Client: The target is filamentous hemagglutinin from Xanthomonas vasicola, possibly just one domain of it: MDNGGALLAGANFDAHVLGTLTNTGSIAGRQLVSLDAGRIEHLGGRISGNQVALTSASDIDIQGRACER

The starting antibody Fv, with its heavy chain (HC) and light chain (LC) each numbered sequentially, is: VH: QVQLQQWGAGLLKPSETLSLTCGVYGESISLQAWSWVRQPPGKRLEWIGEIYPNGQTYYHPSLKSRVTISLDMSKNQFSLNLTSVTAADTAVYFCARLNVDYLFALDPWGQGTLVTVSS VL: DIQMTQSPSFVSASVGDRVTITCRASQGIDSGLAWYQQKPGKAPKLVIYAASNLQSGVPSRFSGSGSGTEFTLTISSLQPEDFATYYCQHSYDGVSFGQGTKLEIK

Backbone model:
């Protein structure tokens, strides 16, 4: 799953990806942003929520901004 | 720098449809969420509703049966329709960006449009 | 439905005063709170986002604090341009605004 744009939710954002989730854009929700993937590649994008939970079966590679409030 | 400019008719008769458009300049409308807010004379700000790039909408429960917010990706605009207006709908109407990077704070705002519903 | 209650509804203060405005949410909203300044005939202007973050271009005399259900906006040394109406807004579940706090010159 590749996101170079905006994946936005009005409350909770919840993604379950069997393979790699690659984010170069924005992922946002008002309450909980929960990303569960085999691998997470957050590369120069943003993840924004009141709570942010990242879960990976292997590696989480972060070269961008992840924001939790 | 993102700017919002709004337009539409400001004087309506009861039962007409309020129709306002907001143009977004300096950013693609696909990158954020977008909202309409109104302020009756001398009263607090009242959220009307919002729209997301995927077309999903959320509306204030008291207005849900009469309100439609729409996106036009090709024009980089979003709009408000409020049907069957009455004097209670007289207000200044604002468009605003729900800034997802600021935990959905409203910034920037349009200049506002006074909508008067006459008798 | 999350209700926002501001206190006080009205403040009379002098230039140089420290002013604190409180906003209470009817249920927990974590840090999903913004503060706006509005002058007559103008659109609101964002002052604080996510409870405590100062918007670009807003003077450092403005600060926000709080989480959960209770939040404050503080102006450490009031200036003539700060006389306005202030609104809190939650964005946790839908959007709603407080009733406003009018800050007037004494």
């Amino acid at each position: 799953m590749d996101n170079g744009g905006a994946l936005l939710a009005g409350a909770n954002f919840d993604a379950h990806v069997l393979g790699t989730l690659t984010n170069t854009g924005s992922i946002a929700g008002r309450q909980l942003v929960s990303l569960d993937a085999g691998r997470i590649e957050h590369l120069g994008g943003r993840i924004s929520g009141n709570q942010v939970a990242l879960t990976s079966a292997s590696d989480i590679d972060i070269q961008g901004r992840a924001c939790e409030r | 720098q993102v700017q919002l400019q709004q337009w539409g008719a400001g004087l309506l008769k009861p039962s007409e449809t309020l129709s306002l458009t907001c143009g977004v300049y300096g950013e693609s409308i696909s990158l954020q969420a977008w909202s309409w807010v109104r302020q009756p004379p001398g009263k607090r700000l009242e959220w009307i509703g919002e729209i997301y790039p995927n077309g999903q909408t959320y509306y204030h429960p008291s207005l849900k049966s009469r309100v439609t917010i729409s996106l036009d990706m090709s024009k980089n605009q979003f709009s408000l329709n409020l049907t069957s207006v009455t004097a209670a709908d007289t207000a200044v109407y604002f468009c605003a960006r729900l800034n997802v990077d600021y935990l959905f704070a409203l910034d920037p705002w349009g200049q506002g449009t006074l909508v008067t519903v006459s008798s | 439905d999350i209700q926002m209650t501001q206190s006080p509804s009205f403040v009379s203060a002098s230039v140089g005063d420290r002013v604190t405005i409180t906003c209470r949410a009817s249920q927990g909203i974590d840090s999903g709170l913004a503060w706006y300044q509005q002058k007559p005939g103008k659109a609101p202007k964002l002052v604080i986002y996510a409870a405590s973050n100062l918007q670009s271009g807003v003077p450092s005399r403005f600060s926000g604090s709080g989480s959960g259900t209770e939040f404050t906006l503080t102006i450490s040394s009031l200036q003539p341009e700060d006389f306005a109406t202030y609104y809190c807004q939650h964005s946790y579940d839908g959007v709603s605004f407080g009733q406003g706090t009018k800050l007037e010159i004494k």

Consultant: Every structure and outcome here is predicted, and none rests on measurement.

Client: In the first trial, does HC Tyr52Asn + LC Asp30Ile retain less affinity than the starting design?

Consultant: Yes, it is predicted to retain less, so the start remains the current lead. There, HC Tyr52 in CDR-H2 packs against target Leu8, and LC Asp30 in CDR-L1 against target Asn50. The variant has no reliable placement, but losing the ring or putting a hydrophobic group beside a polar amide could be costly.

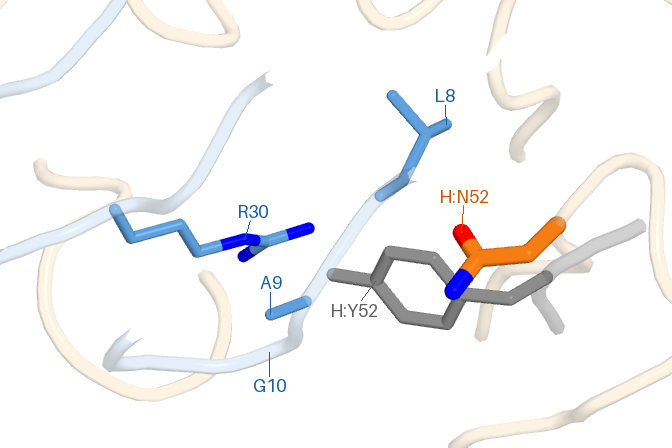
HC Tyr52Asn near target Leu8, Ala9, Gly10 and Arg30, with the old side chain gray, the new one orange and target residues blue. Dashes in these pictures mark polar contacts in a single prediction; the description keeps to bonds found in a majority of the models.

Client: Could HC Tyr52Leu + HC Tyr58His + LC Asn53Glu boost binding?

Consultant: No, predicted binding stays level. HC Leu52 packs against target Ala9 instead of Leu8, so a nonpolar substitute seems workable. HC His58 only grazes target Gly10, and LC Glu53 loses a faint contact with target Arg69.

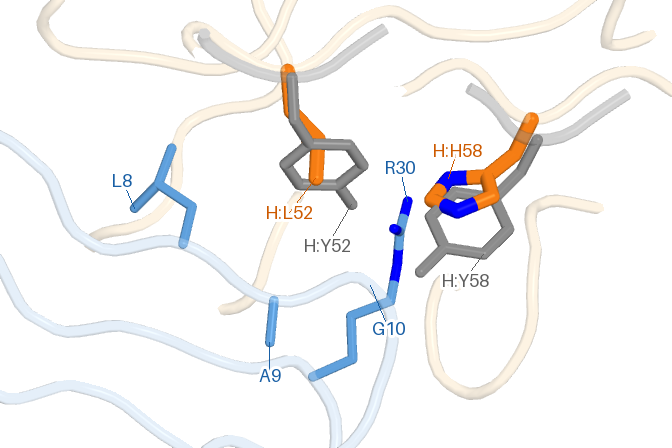
HC Tyr52Leu and HC Tyr58His with target Leu8, Ala9, Gly10 and Arg30.

Client: Is HC Tyr58Val + HC Asp101Tyr + LC Ser31Leu going to bind worse?

Consultant: No, about equally in the prediction. In CDR-H3, HC Tyr101 gives up the salt bridge to target Arg46 but still packs there and hydrogen-bonds to target Ser26. HC Val100 gains a backbone hydrogen bond to target Ser48, while HC Phe104 loses target Ala28. LC Leu31 keeps its backbone bond to target Asn50 but leaves Arg69, and HC 58 stays out of contact. Gains and losses may cancel.

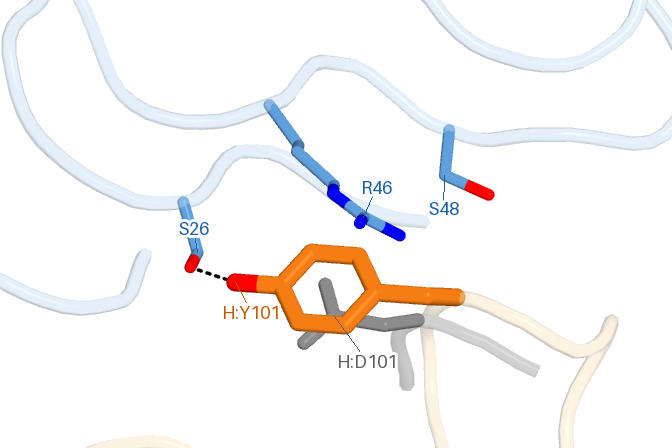
HC Asp101Tyr with target Ser26, Arg46 and Ser48.

Client: My colleague thinks HC Leu31Arg + LC Gly94Ser binds more poorly than the current lead. Is that true?

Consultant: No, computed binding is comparable. HC 31 brushes target Ala6 and Leu8 either way, with arginine also just reaching Ser26, and LC 94 still only skims target Arg30. Such marginal contacts probably contribute little.

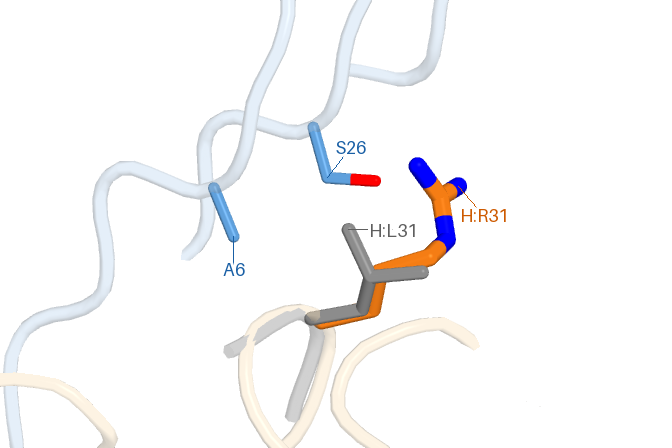
HC Leu31Arg with target Ala6 and Ser26.

Client: Does binding rise after HC Leu31Ile + HC Asp101Ala + LC Asn53Phe?

Consultant: No, it is predicted to stay flat. HC Ala101 packs against target Arg46 without the salt bridge, again suggesting that this charge pair is dispensable, although LC Gly94 gains a possibly compensating backbone hydrogen bond to target Arg30. The other two positions remain peripheral.

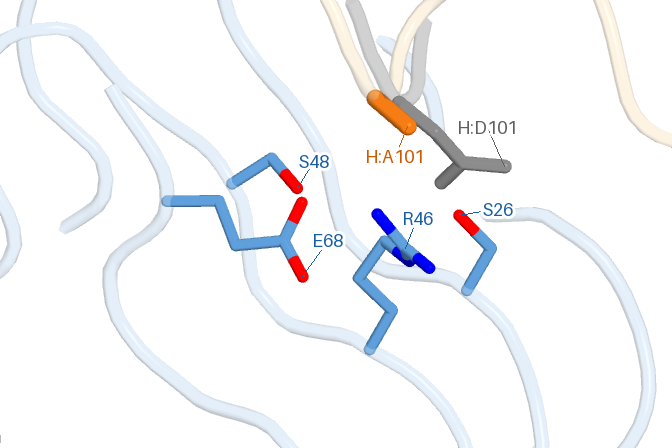
HC Asp101Ala with target Ser26, Arg46, Ser48 and Glu68.

Client: Is HC Tyr52His + HC Phe104Met + LC Ala50Leu an upgrade?

Consultant: No, it is a predicted downgrade, with no trustworthy arrangement of the complex. In the current lead, HC Phe104 lies against target Ala28, Gly29 and Arg30, a surface that may suit a flat ring better than flexible methionine. Histidine also makes HC 52 more polar beside target Leu8, and leucine adds bulk at LC 50 near target Arg69. Any of these could be responsible.

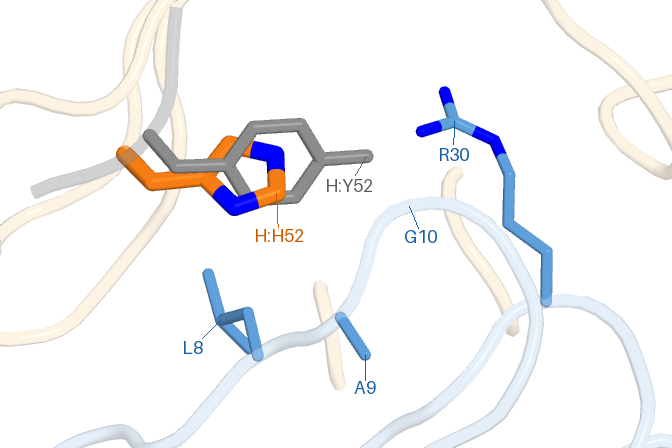
HC Tyr52His with target Leu8, Ala9, Gly10 and Arg30.

Client: Does HC Glu50Asp + LC Tyr92Glu retain less affinity than the current lead?

Consultant: Yes, less is expected. HC Glu50 forms a salt bridge with target Arg30, which the shorter aspartate may struggle to reach. LC Tyr92 in CDR-L3 packs against target Gln31 and Asn50, with a backbone hydrogen bond to Gln31, and glutamate lacks its broad face. The variant's own contacts are uncertain.

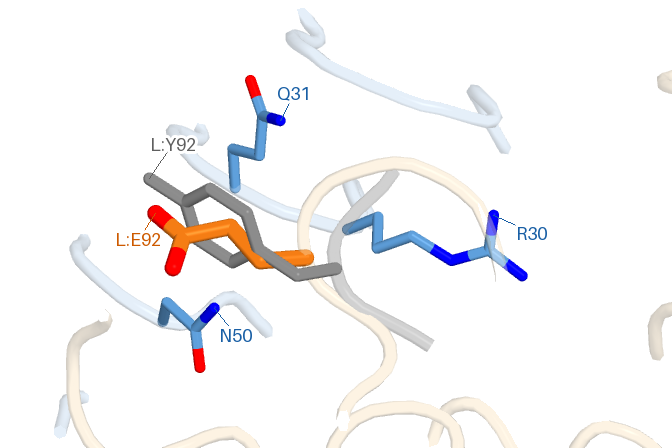
LC Tyr92Glu with target Arg30, Gln31 and Asn50.

Client: Could HC Ala33Leu + LC Gly32Asp + LC Ser91Gly strengthen binding?

Consultant: No, the prediction is weaker binding, with no settled orientation. In the current lead, LC Gly32 and LC Ser91 make backbone hydrogen bonds to target Asn50 and Arg30 respectively. Adding or removing a glycine can reshape a loop and disturb such bonds. Leucine at HC 33 might also crowd target Leu8.

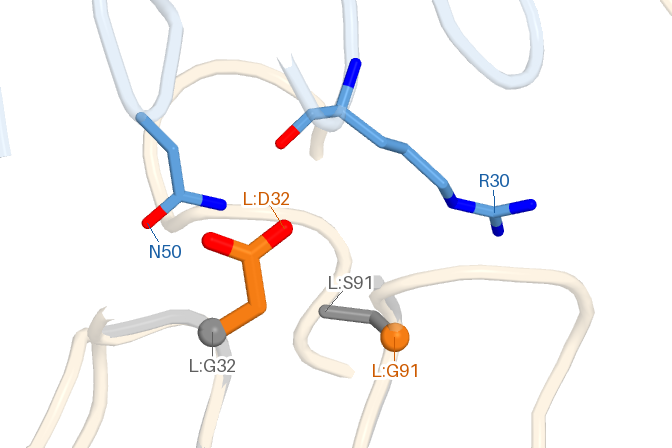
LC Ser91Gly and LC Gly32Asp, laid onto the earlier design's pose, with target Arg30 and Asn50.

Client: Will HC Gln32Asn + LC Ser31Asp + LC Gly94Ser bind worse?

Consultant: Yes, it is modelled as worse, and its fit is unresolved. LC Gly94Ser was tolerated earlier, which casts suspicion on the others. HC Gln32 only grazes target Leu8, whereas LC Ser31 has a backbone bond to target Asn50 and packs against Arg69. Aspartate might seem suited to that arginine, so the contacts leave the loss unexplained.

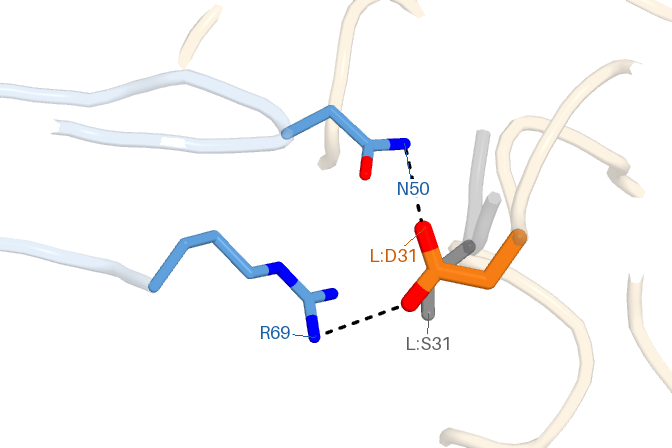
LC Ser31Asp with target Asn50 and Arg69.

Client: My colleague expects HC Tyr52Asp + LC Gly32Ile + LC Ser91Asp to bind more poorly. Do you agree?

Consultant: Yes, the prediction sides with your colleague, though it yields no dependable binding geometry. A charge replaces the ring against hydrophobic target Leu8, and both LC positions with backbone bonds to target Asn50 and Arg30 change again. Each is a plausible cost.

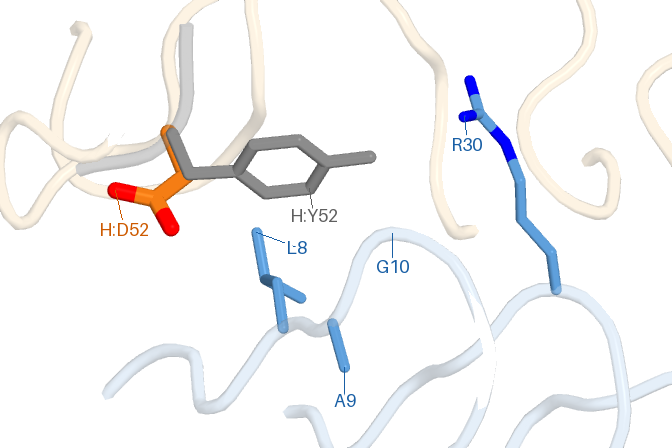
HC Tyr52Asp, laid onto the earlier design's pose, with target Leu8, Ala9, Gly10 and Arg30.

Client: Does binding rise after HC Tyr52Leu + HC Leu103Thr?

Consultant: No, computed binding falls, and the variant has no clear placement. Leucine at HC 52 was tolerated alongside other replacements, so HC 103 is the likelier cause. Its leucine packs against target Gly49, Asn50 and Arg69, and the smaller, more polar threonine may leave that patch poorly covered.

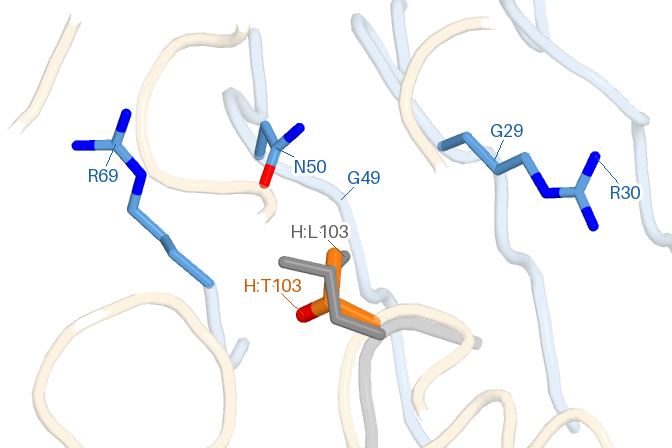
HC Leu103Thr with target Gly29, Arg30, Gly49, Asn50 and Arg69.

Client: Is HC Asp101Glu + LC Tyr92Trp + LC Asp93Asn an upgrade over the current lead?

Consultant: Yes, it is a predicted upgrade and becomes the current lead. HC Glu101 keeps the packing and salt bridge with target Arg46. LC Trp92 preserves tyrosine's contacts with target Gln31 and Asn50, perhaps benefiting from its larger ring, while LC 93 still only brushes Gln31. Elsewhere, LC Asp30 gains a salt bridge to target Arg69 and LC Gly94 a backbone bond to target Arg30, while LC Gly32 loses its bond to target Asn50. The credit cannot be divided.

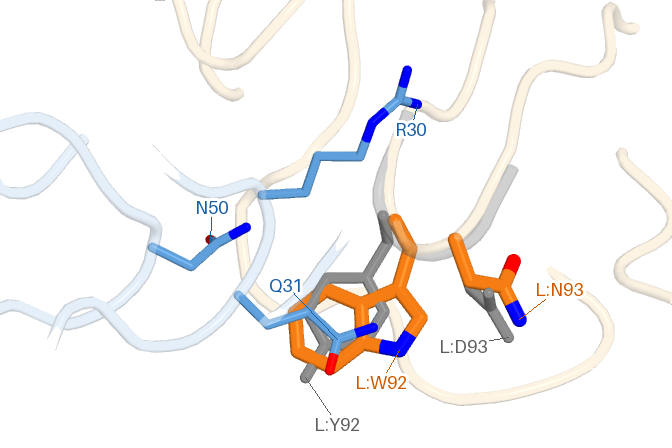
LC Tyr92Trp and LC Asp93Asn with target Arg30, Gln31 and Asn50.

Client: Does HC Leu98Tyr + HC Leu103Phe + LC Ser91Gln retain less affinity?

Consultant: No, it is predicted to hold far more, and all three replacements enter the current lead. HC 103 shifts from target Gly49, Asn50 and Arg69 to Cys67, Glu68 and Arg69. The backbone bond at LC 91 moves from target Arg30 to Arg69, while HC 98 still only skims Arg30. LC Asp30 trades its bonds to target Gln51 and Arg69 for a hydrogen bond to Asn50, and LC Ser31 loses its backbone bond to that asparagine. A better grip on the target's C-terminal stretch may explain the gain, though no replacement is isolated.

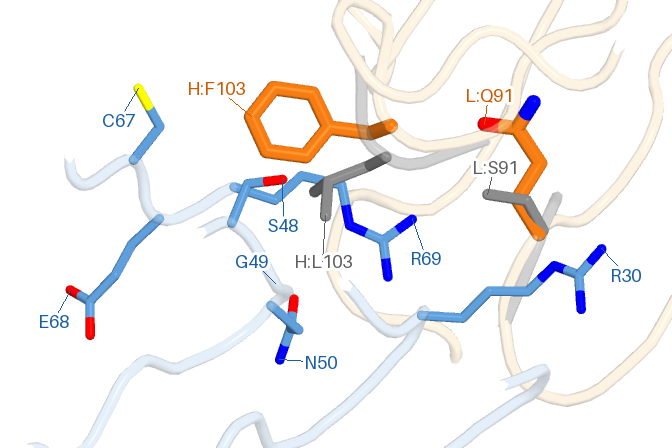
HC Leu103Phe and LC Ser91Gln with target Arg30, Ser48, Gly49, Asn50, Cys67, Glu68 and Arg69.

Client: Could HC Glu50Gln + HC Glu101Asp boost binding?

Consultant: No, it is predicted to reduce binding greatly, and no credible complex emerges. HC Glu101 now only packs against target Arg46, and that position has accepted aspartate, tyrosine and alanine. I therefore suspect HC 50, where neutral glutamine cannot keep the salt bridge to target Arg30.

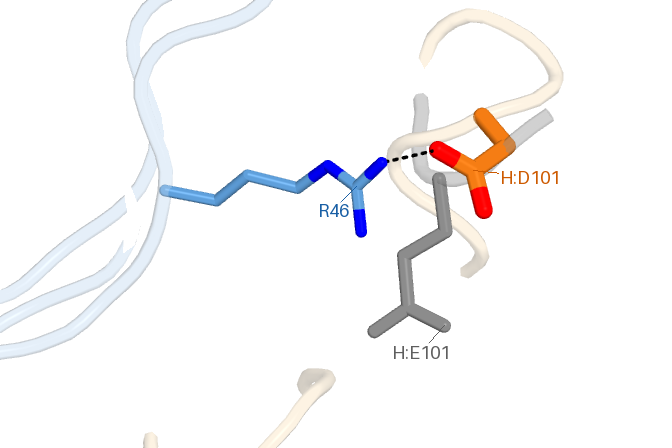
HC Glu101Asp with target Arg46.

Client: Is HC Tyr102Leu + LC Gly94Ser going to bind worse?

Consultant: No, it is predicted to bind better and becomes the current lead. HC 102 has no stable target contact before or after, and LC 94 loses its faint touch on target Arg30. The contacts do not explain the gain, though an effect on loop shape is possible.

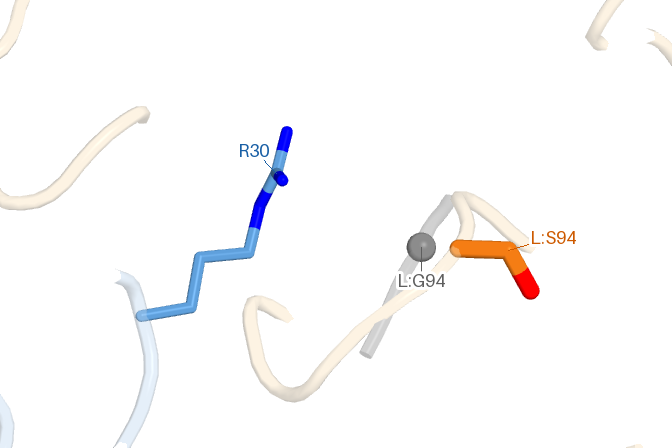
LC Gly94Ser with target Arg30.

Client: Is my colleague correct that HC Val100Thr + LC Ser31Asn + LC Val95Ala binds more poorly?

Consultant: Yes, much more poorly in the prediction, with its position on the target uncertain. HC Val100 packs against target Leu8, and threonine swaps a methyl for a hydroxyl at that hydrophobic contact. LC Ser31 now only grazes target Asn50 and Arg69. LC Val95 makes no lasting target contact but might support its loop.

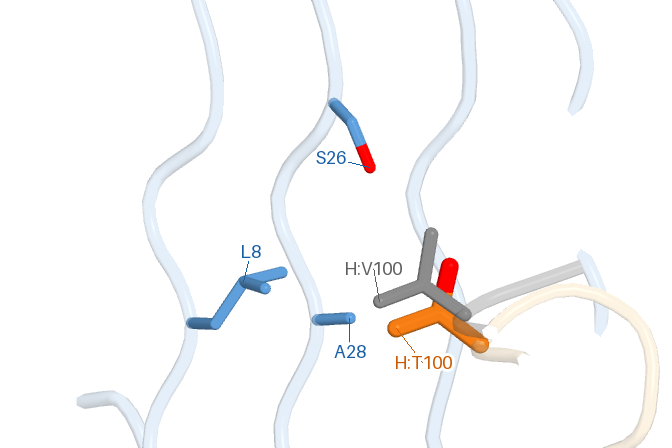
HC Val100Thr with target Leu8, Ser26 and Ala28.

Client: Does binding rise after HC Tyr58Asn + LC Ser31Asn?

Consultant: No, it is expected to stay flat, so the current lead stands. HC 58 remains out of contact. LC Asn31 packs against target Arg69 and adds hydrogen bonds to it, including to its backbone, without net benefit. This tolerance suggests that the previous loss came from HC Val100Thr, LC Val95Ala or both.

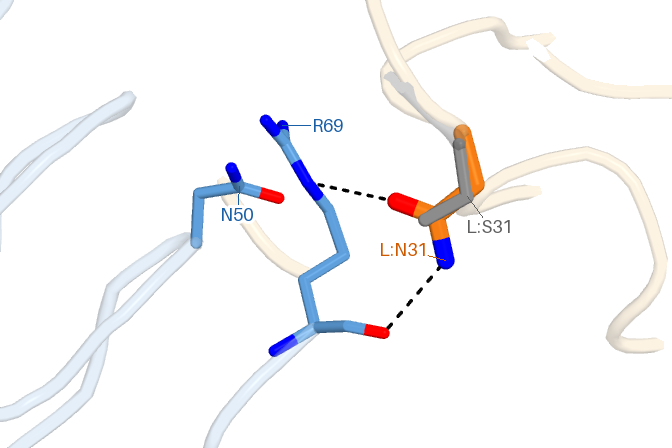
LC Ser31Asn with target Asn50 and Arg69.

Client: Which design is best overall?

Consultant: The one carrying HC Leu98Tyr + HC Asp101Glu + HC Tyr102Leu + HC Leu103Phe + LC Ser91Gln + LC Tyr92Trp + LC Asp93Asn + LC Gly94Ser. It has a confidently modelled interface and is predicted to bind far better than the start. Its sequence is: VH: QVQLQQWGAGLLKPSETLSLTCGVYGESISLQAWSWVRQPPGKRLEWIGEIYPNGQTYYHPSLKSRVTISLDMSKNQFSLNLTSVTAADTAVYFCARYNVELFFALDPWGQGTLVTVSS VL: DIQMTQSPSFVSASVGDRVTITCRASQGIDSGLAWYQQKPGKAPKLVIYAASNLQSGVPSRFSGSGSGTEFTLTISSLQPEDFATYYCQHQWNSVSFGQGTKLEIK

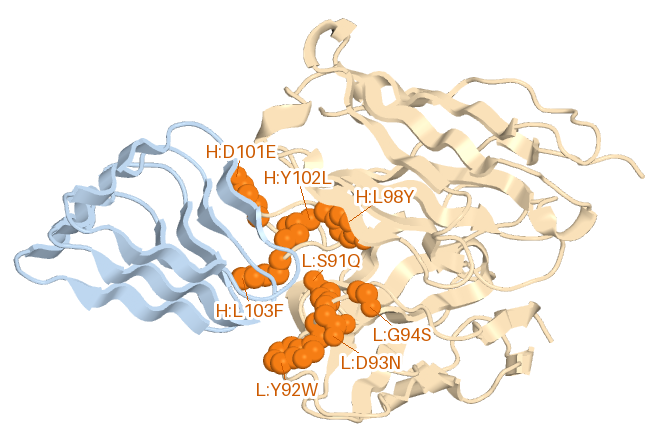
The whole final complex, with the target pale blue, the binder pale orange and side chains that differ from the start as orange spheres.

Client: What does this target want from a binder?

Consultant: The predictions favor nonpolar cover for target Leu8 from HC Tyr52, Pro53 and Val100. At target Arg30, they favor the long acidic side chain of HC Glu50, with HC Phe104 lying across target Ala28 to Arg30. They also favor large rings at HC 103, against target Cys67 to Arg69, and at LC 92, against target Gln31 and Asn50. Hydrogen bonds from LC Asp30 to target Asn50 and LC Gln91 to target Arg69 complete the site. HC 31, 58 and 101 and LC 53 appear permissive.

They disfavor variants that put small polar or charged residues at HC 52, threonine at HC 100 or 103, or a shorter or neutral residue at HC 50. The same goes for removing the ring at HC 104 or LC 92, or adding bulk at LC 32. Every trial combines replacements, so these individual preferences remain inferences.